Mutating a nanobody against a rhodanese-like protein

The surface our nanobody covers is a leucine-bearing helix, the polar loop that follows it, and a neighboring patch of hydrophobic strand residues edged by charged and polar loops. It belongs to a rhodanese-like domain-containing protein from Ilyomonas limi. Every structure and binding outcome here is predicted, not measured.

Here is the target: MRPAITKQEVQLLQQTNASVKMVDIRAIEEYEKQHIPRVMNIPAEHLNDNLIVFDREDIIVCICTHGKERSQQAAELLYHQGFKNTFYLLGGTAGWLNQETPLAKASTDISLLHLEAAMNNREN

And here is the starting nanobody: QVQLVESGGGLVQAGGSLRLSCAASGRTSSLKSMGWFRQAQGKEREFVATIRLSDGSTYYTNSVKGRFTISRDDATNTVYLQMNSLKPEDTAIYYCAAGRPSNDVYAFFPKYQDYWGQGTQVTVSS

Structure prediction before any mutation:
């Protein structure tokens, strides 16, 4: 079973030169209703078809709504595909956004929206 | 099993430089990373820099990138932290750490380090 990672741990890694890739593995409808800013969406059923977006050195954080079985299974899938630094987000989208107040407001969605559009066009 | 000994701390004026050293001894062949953490008064120990021993890849917290350089001497199992353009906010106790983590990501977090040095004080005056 792949380990969990917390919001605080992710944000600490984002303050380094390590490569962190956060991926929301929910359906696009769930993602569009509410998602963590700057997080790309690759629904779980499309992960195997989109491995090219990840490098082997990436720290990959799989995200669902509450950080339970769906994100754990996605992290396990990526790990077995050779991405050894794969985790699931403890508490998921819901947990992250409940802790969003001062720190998260420094972020913007512009770069994530651009990446999301490029990935959707390439996949579909 | 592994002992880490830091040296090189001290008092320096802002804009100055210091070089920290950490010598590892004992059963060092199982180590996968060596790095530096720091603790300012009243704050938690935080990541500064690490080097992956297998390939020499280096990682830094953003506030020191471009100013601090981690390097190693494999022959002596010693890592160095060259600290340039020092600022008062760099004032802290600097700790060498090393580990055998199952995952490279654990090198960034104090709770996953297997070995710690005693710490060396760095004080940057304005």
């Amino acid at each position: 079973m792949r380990p969990a990672i917390t919001k605080q741990e992710v944000q600490l890694l984002q303050q380094t030169n390590a490569s962190v890739k956060m991926v929301d593995i929910r359906a696009i409808e769930e993602y569009e209703k509410q998602h963590i800013p700057r997080v790309m969406n690759i629904p779980a059923e499309h992960l195997n078809d989109n491995l090219i977006v990840f490098d082997r050195e990436d720290i990959i954080v799989c995200i669902c709504t509450h950080g339970k079985e769906r994100s754990q299974q996605a992290a396990e899938l990526l790990y077995h595909q050779g991405f050894k630094n794969t985790f699931y987000l403890l508490g998921g989208t819901a947990g992250w956004l409940n802790q969003e107040t001062p720190l998260a407001k420094a972020s913007t969605d512009i770069s994530l929206l651009h990446l999301e559009a490029a990935m959707n066009n390439r996949e579909n | 099993q592994v002992q880490l000994v830091e040296s090189g701390g001290g008092l320096v004026q802002a804009g100055g430089s210091l070089r920290l050293s950490c010598a590892a001894s004992g059963r060092t062949s199982s180590l996968k990373s060596m790095g530096w953490f720091r603790q300012a008064q009243g704050k938690e120990r935080e990541f500064v820099a690490t080097i992956r021993l297998s390939d020499g890849s280096t990682y830094y917290t953003n506030s020191v990138k471009g100013r601090f350089t981690i390097s190693r001497d494999d022959a002596t199992n010693t890592v160095y932290l060259q600290m340039n353009s020092l600022k008062p906010e760099d004032t802290a106790i600097y700790y060498c750490a090393a580990g055998r983590p199952s995952n490279d990501v654990y090198a960034f977090f104090p709770k996953y380090q297997d070995y710690w040095g005693q710490g060396t004080q760095v004080t940057v005056s304005s």

Numbering runs sequentially along each chain, without an antibody scheme. At the start, the binder's CDR3 loop lies across the helix and strands, while CDR2 and nearby framework meet target residues Gln15 to Ala18. A script chooses the mutations, always in the binder, and each variant is built on and compared with the current lead, the best design so far.

With valine 105 to tyrosine and phenylalanine 108 to glycine, this binder is predicted to grip the target far worse. Binder Val105 and Phe108 originally share target Leu13, with the valine also reaching Ile59, Asn85 and Phe87. The variant has no reliable pose, so crowding at one position and a cavity at the other are only inferences.

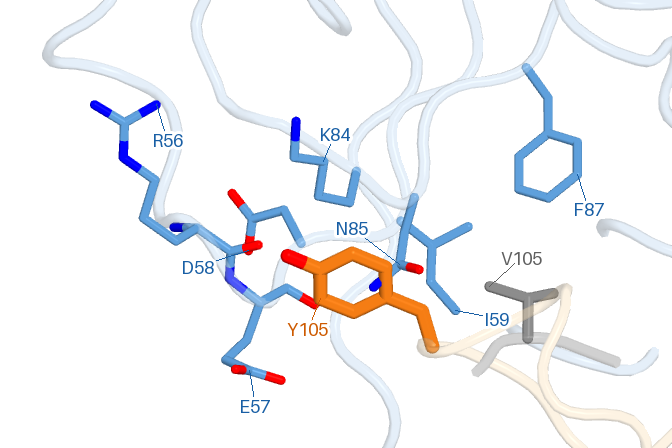
Valine 105 to tyrosine is overlaid on the earlier pose, old side chain gray and new orange, with target residues including Ile59 and Phe87 in blue. Throughout, dashed lines are the polar contacts of just the one model drawn; some don't hold up in repeat predictions, and the text doesn't count them.

Judged against the current lead, the variant with phenylalanine 109 to tryptophan and tyrosine 112 to methionine has a far looser predicted hold. The pose shifts: binder residue 109 trades target Leu12 and Leu13 for Ile5, and Met112 finds target Leu115 and Met119. Binder Lys111 also loses its salt bridge to target Glu9, and the new contacts apparently cannot compensate.

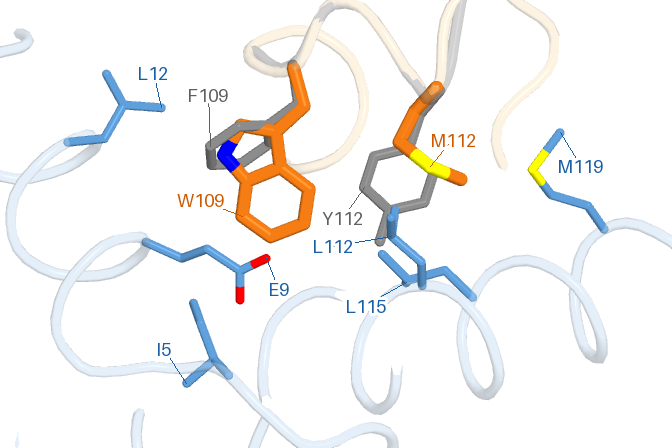
Phenylalanine 109 to tryptophan and tyrosine 112 to methionine appear in the new pose, with target Ile5, Glu9, Leu115 and Met119.

Once tyrosine 59 to aspartate and phenylalanine 109 to lysine are introduced, predicted binding becomes far weaker. Binder Tyr59 normally rests on target Asn17 and Ala18, and Phe109 on the helix leucines. No dependable pose emerges, perhaps because charged groups are costly to bury where those rings sit.

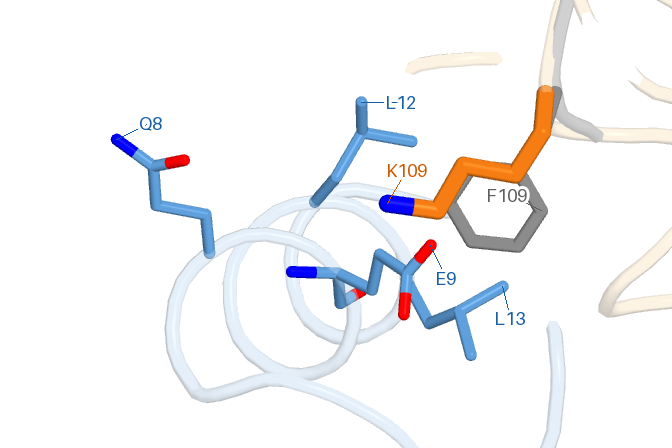
Phenylalanine 109 to lysine is overlaid on the earlier pose, beside target Glu9, Leu12 and Leu13.

So here's the deal with tyrosine 59 to asparagine plus phenylalanine 109 to methionine: the variant is expected to bind far worse. The same rings now give way to neutral residues, and the binder still cannot be placed confidently. Charge alone therefore seems an incomplete explanation, and aromatic shape may matter.

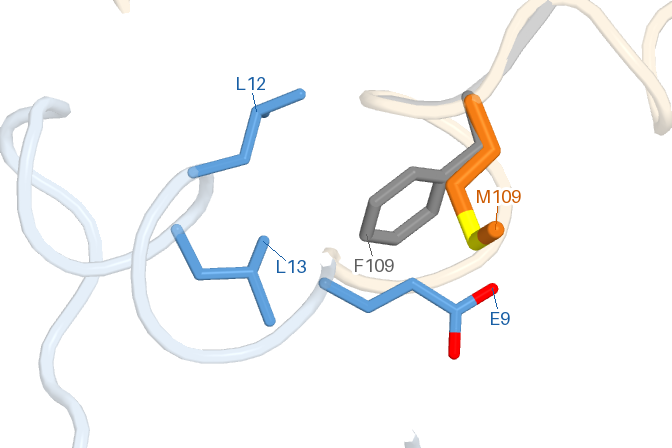
Phenylalanine 109 to methionine is overlaid on the earlier pose, beside target Glu9, Leu12 and Leu13.

Here we examine tyrosine 59 to valine with tyrosine 106 to asparagine, and predicted binding is diminished. Binder Val59 still meets target Asn17 and Ala18, but residue 106 lets go of target Phe87. The pose moves, and binder Thr58 and Asn103 lose hydrogen bonds, so the cost may extend beyond the mutated sites.

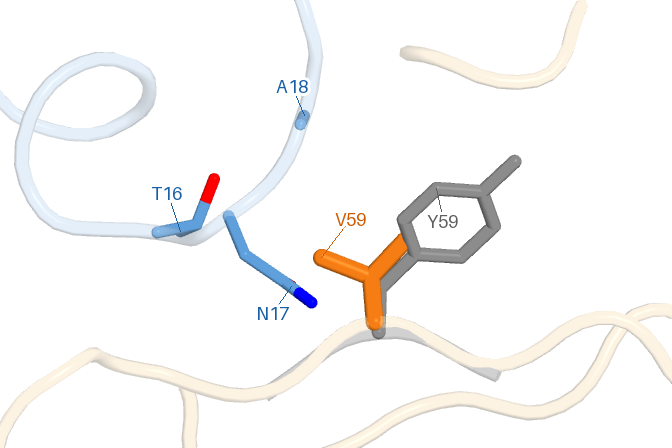
Tyrosine 59 to valine appears in the new pose, with target Thr16, Asn17 and Ala18.

With asparagine 103 to leucine and phenylalanine 108 to tyrosine, the modelled grip is far worse. Leucine cannot reproduce the hydrogen bond from binder Asn103 to the backbone of target Lys84, and tyrosine adds a hydroxyl to a ring lying against target Leu13, Thr16 and Ala18. Either could hurt, but there is no trustworthy pose to inspect.

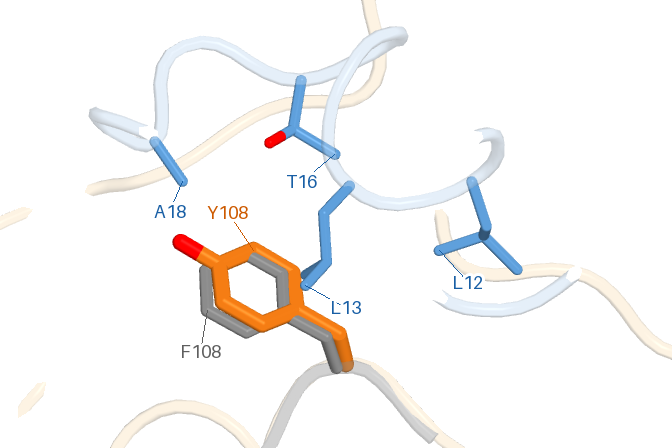
Phenylalanine 108 to tyrosine is shown with target Leu13, Thr16 and Ala18.

Compared with the current lead, the variant with tyrosine 59 to aspartate and valine 105 to isoleucine has a much looser computed hold. Its placement is uncertain. Isoleucine might overfill the space between target Leu13 and Phe87, but losing the ring on target Asn17 could equally be responsible.

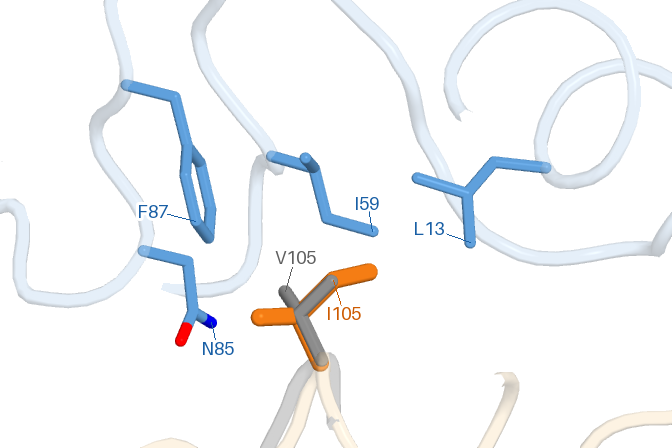
Valine 105 to isoleucine is overlaid on the earlier pose, among target Leu13, Ile59, Asn85 and Phe87.

Once aspartate 104 to glutamate and phenylalanine 108 to arginine go in, the nanobody becomes a far weaker binder in prediction. Binder Asp104 sits near target Glu57, and glutamate preserves that like charge, while arginine brings charge to a largely nonpolar contact. Both are plausible liabilities, though no pose is convincing.

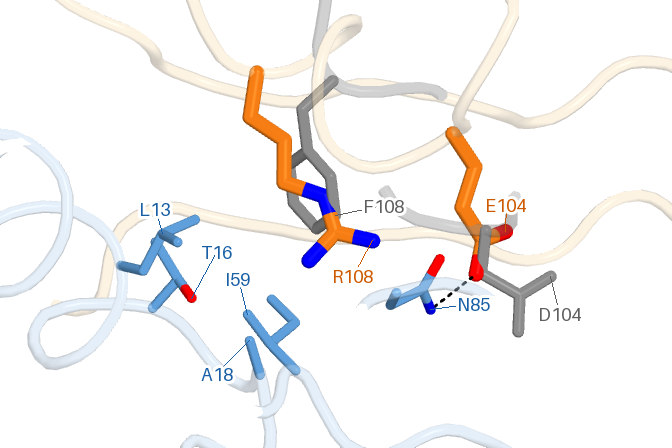
Aspartate 104 to glutamate and phenylalanine 108 to arginine are shown with target Leu13, Thr16, Ile59 and Asn85.

Here's the story with phenylalanine 108 to arginine plus tyrosine 112 to isoleucine: predicted binding is far worse. The binder finds no settled position. Its Tyr112 only grazes target Glu9 in the current lead, so suspicion falls on the lost Phe108 packing, although neither mutation is tested alone.

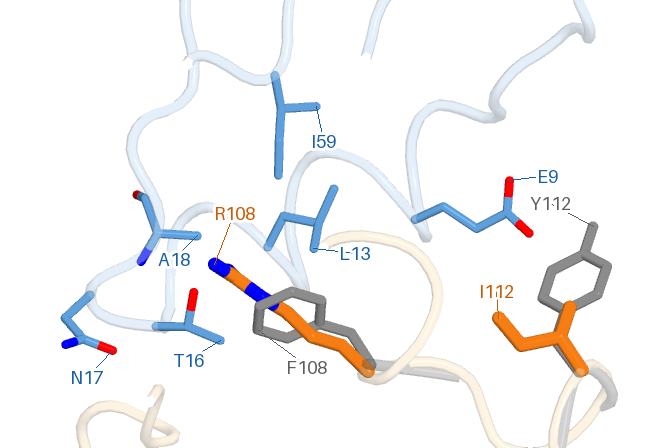
Phenylalanine 108 to arginine and tyrosine 112 to isoleucine are overlaid on the earlier pose, near target Glu9, Leu13 and Thr16.

Next we examine tyrosine 59 to aspartate with phenylalanine 108 to leucine, and computed binding is greatly diminished. Both rings that meet target Ala18 are gone, and no reliable pose remains. Leucine keeps the hydrophobic character, but the accompanying aspartate prevents us from judging it separately.

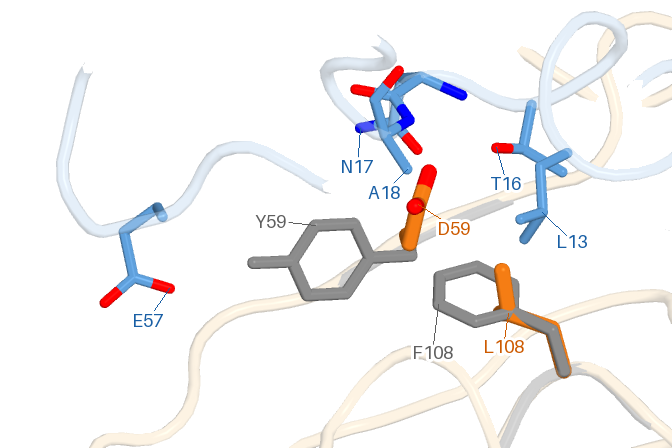
Tyrosine 59 to aspartate and phenylalanine 108 to leucine are overlaid on the earlier pose, near target Leu13, Asn17 and Ala18.

With arginine 100 to leucine and aspartate 104 to leucine, this binder is predicted to grip better. The pose shifts, and the backbone of binder Leu104 hydrogen-bonds to target Asn85. Relief of repulsion from target Glu57 is a likely contributor. Binder residue 100 has no stable contact before or after, but could act indirectly. Both mutations carry forward into the current lead.

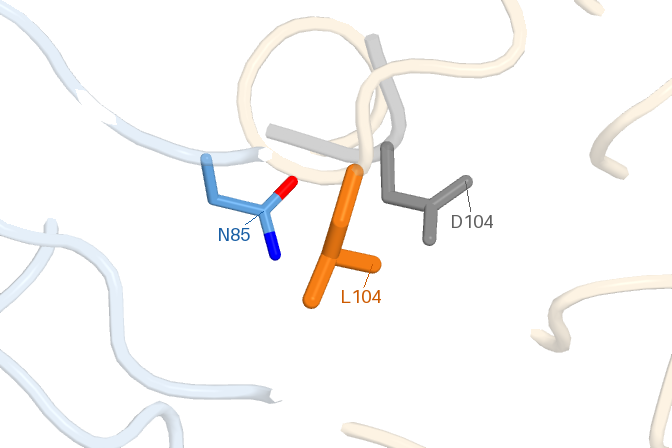
Aspartate 104 to leucine is shown with target Asn85.

Judged against that lead, the variant with tyrosine 59 to lysine and phenylalanine 108 to methionine has a far looser predicted hold. Binder Lys59 keeps the tyrosine's partners, but Met108 no longer reaches target Ala18. Binder Thr58 and Leu104 lose backbone hydrogen bonds, while Asn103 gains a bond to target Asn85. These modest changes only partly explain so large a drop.

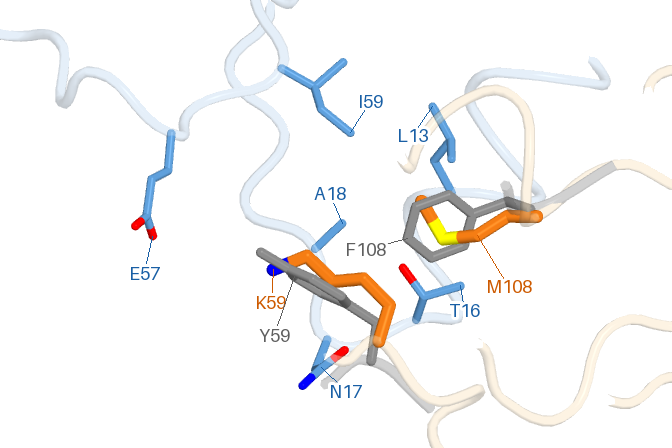
Tyrosine 59 to lysine and phenylalanine 108 to methionine are shown with target Leu13, Thr16, Asn17 and Ala18.

Once leucine 104 to tyrosine and alanine 107 to serine are introduced, predicted binding becomes tighter. Binder Tyr104 lies against target Ile59 and Asn85 and hydrogen-bonds to the Glu57 backbone, so a ring with a polar tip seems to suit this edge. Binder residue 107 makes no lasting contact either way. Nearby, binder Asn103 and Val105 gain contacts with target Asn85, and Tyr106 with target Leu113. This variant becomes the current lead.

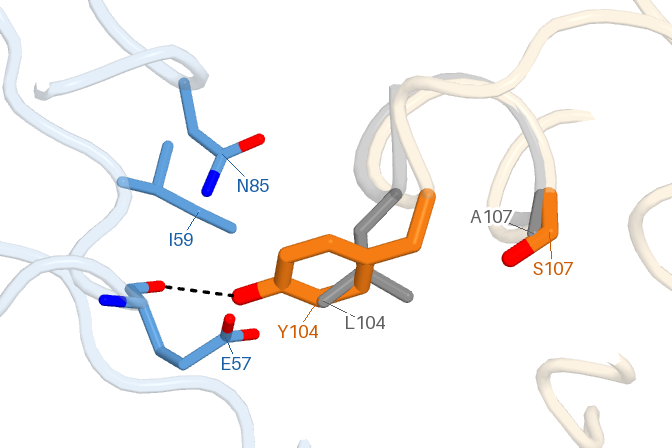
Leucine 104 to tyrosine and alanine 107 to serine appear in the new pose, with target Glu57, Ile59 and Asn85.

So here's the deal with leucine 100 to isoleucine plus tyrosine 104 to aspartate: expected binding is far worse. Binder residue 100 loses only a glancing touch on target Asn121. Asp104 merely brushes target Asn85 and probably revives the repulsion from Glu57. Binder Tyr106 also loses its packing against target Leu113 and its hydrogen bond to Glu116.

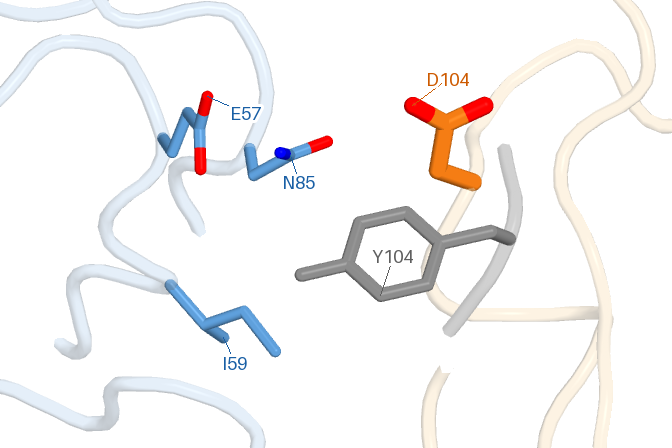
Tyrosine 104 to aspartate is shown with target Glu57, Ile59 and Asn85.

Here we examine valine 105 to methionine with tyrosine 106 to tryptophan, and modelled binding is diminished. Binder Met105 exchanges target Leu13 and Asn85 for Ile5. Trp106 meets target Phe87 and Asn121, giving up the tyrosine's hydrogen bonds to Glu116 and the Leu113 backbone. The larger side chains seem to find new partners at the expense of better-fitting ones.

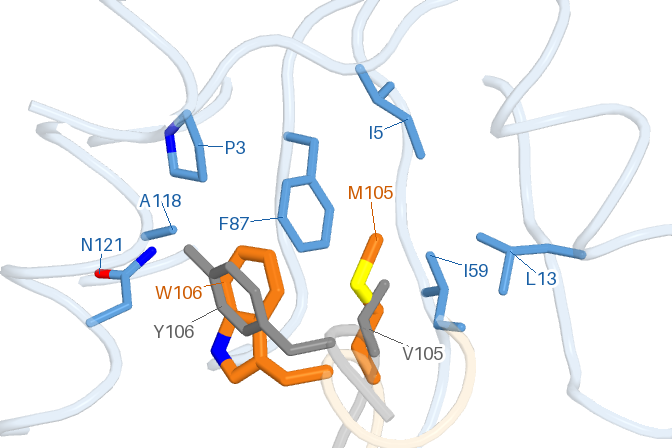
Valine 105 to methionine and tyrosine 106 to tryptophan are shown with target Ile5, Ile59, Phe87 and Asn121.

With arginine 52 to asparagine and tyrosine 104 to lysine, the predicted grip is worse. The salt bridge to target Glu57 passes from binder Arg52 to Lys104, while the tyrosine's packing against target Ile59 and Asn85 disappears. A relocated charge pair apparently does not make up the difference.

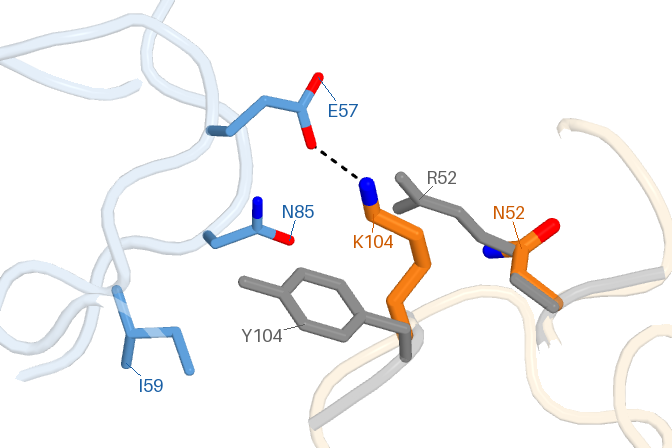
Arginine 52 to asparagine and tyrosine 104 to lysine are shown with target Glu57, Ile59 and Asn85.

Against the current lead, the variant with tyrosine 106 to histidine and tyrosine 112 to phenylalanine has a looser computed hold. In the lead, both tyrosines touch target Leu113, and binder Tyr112 hydrogen-bonds to target Ser111. Neither replacement keeps a steady contact, suggesting that the hydroxyls help anchor these rings.

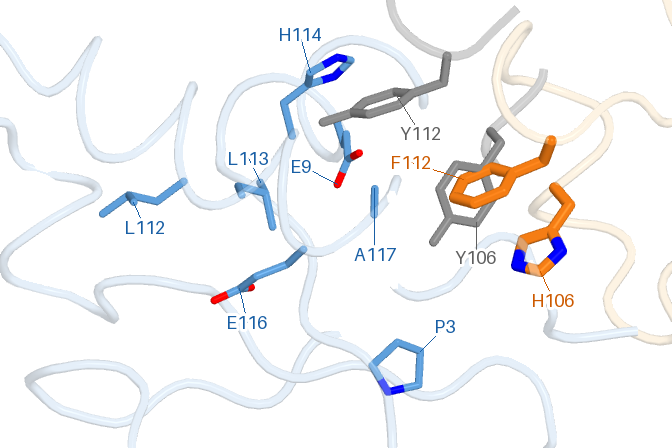
Tyrosine 106 to histidine and tyrosine 112 to phenylalanine are shown with target Leu112, Leu113 and Glu116.

Once tyrosine 104 to phenylalanine and phenylalanine 108 to isoleucine are introduced, predicted binding becomes weaker. Binder Phe104 has no stable contact, which suggests that the hydroxyl's bond to the target Glu57 backbone holds the ring in place. But binder Ile108 also falls short of target Ala18, so the cost may be shared.

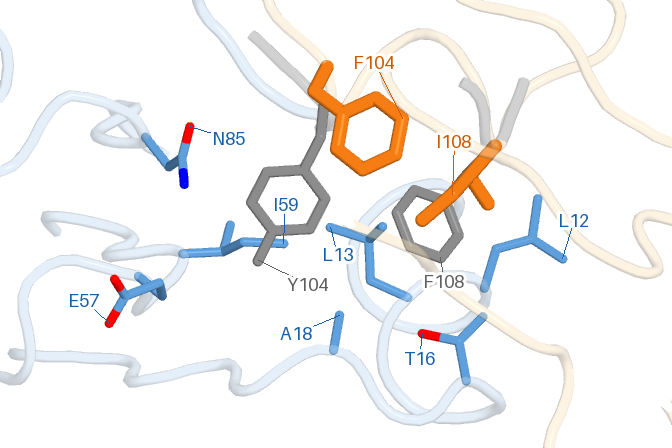
Tyrosine 104 to phenylalanine and phenylalanine 108 to isoleucine are shown with target Leu13, Ala18, Glu57 and Ile59.

The best design overall carries arginine 100 to leucine, aspartate 104 to tyrosine and alanine 107 to serine. It is predicted to bind far better than the start, with a confidently modelled interface.

Its sequence is: QVQLVESGGGLVQAGGSLRLSCAASGRTSSLKSMGWFRQAQGKEREFVATIRLSDGSTYYTNSVKGRFTISRDDATNTVYLQMNSLKPEDTAIYYCAAGLPSNYVYSFFPKYQDYWGQGTQVTVSS

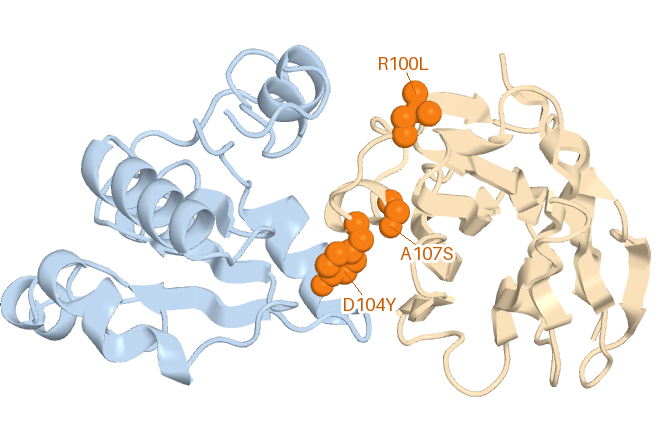
The final complex shows the target in pale blue and the binder in pale orange, with the mutated side chains as orange spheres.

So what does this target want? The predictions favor a hydrophobic center on the binder, with compact Val105 and aromatic Phe108 and Phe109 around target Leu13. Beside it, they favor binder Tyr59 against target Asn17 and Ala18, while framework Tyr60 and Asn62 supply backbone hydrogen bonds and Arg52 pairs with target Glu57.

Around that center, they favor tyrosines that both pack and hydrogen-bond: binder Tyr104 at target Ile59 and the Glu57 backbone, and binder Tyr106 and Tyr112 along the target stretch from Ser111 to Glu116. They disfavor an acid at binder position 104, replacing the central phenylalanines, enlarging Val105, or removing those tyrosine hydroxyls. Because the mutations all come in pairs, each single-position preference remains an inference.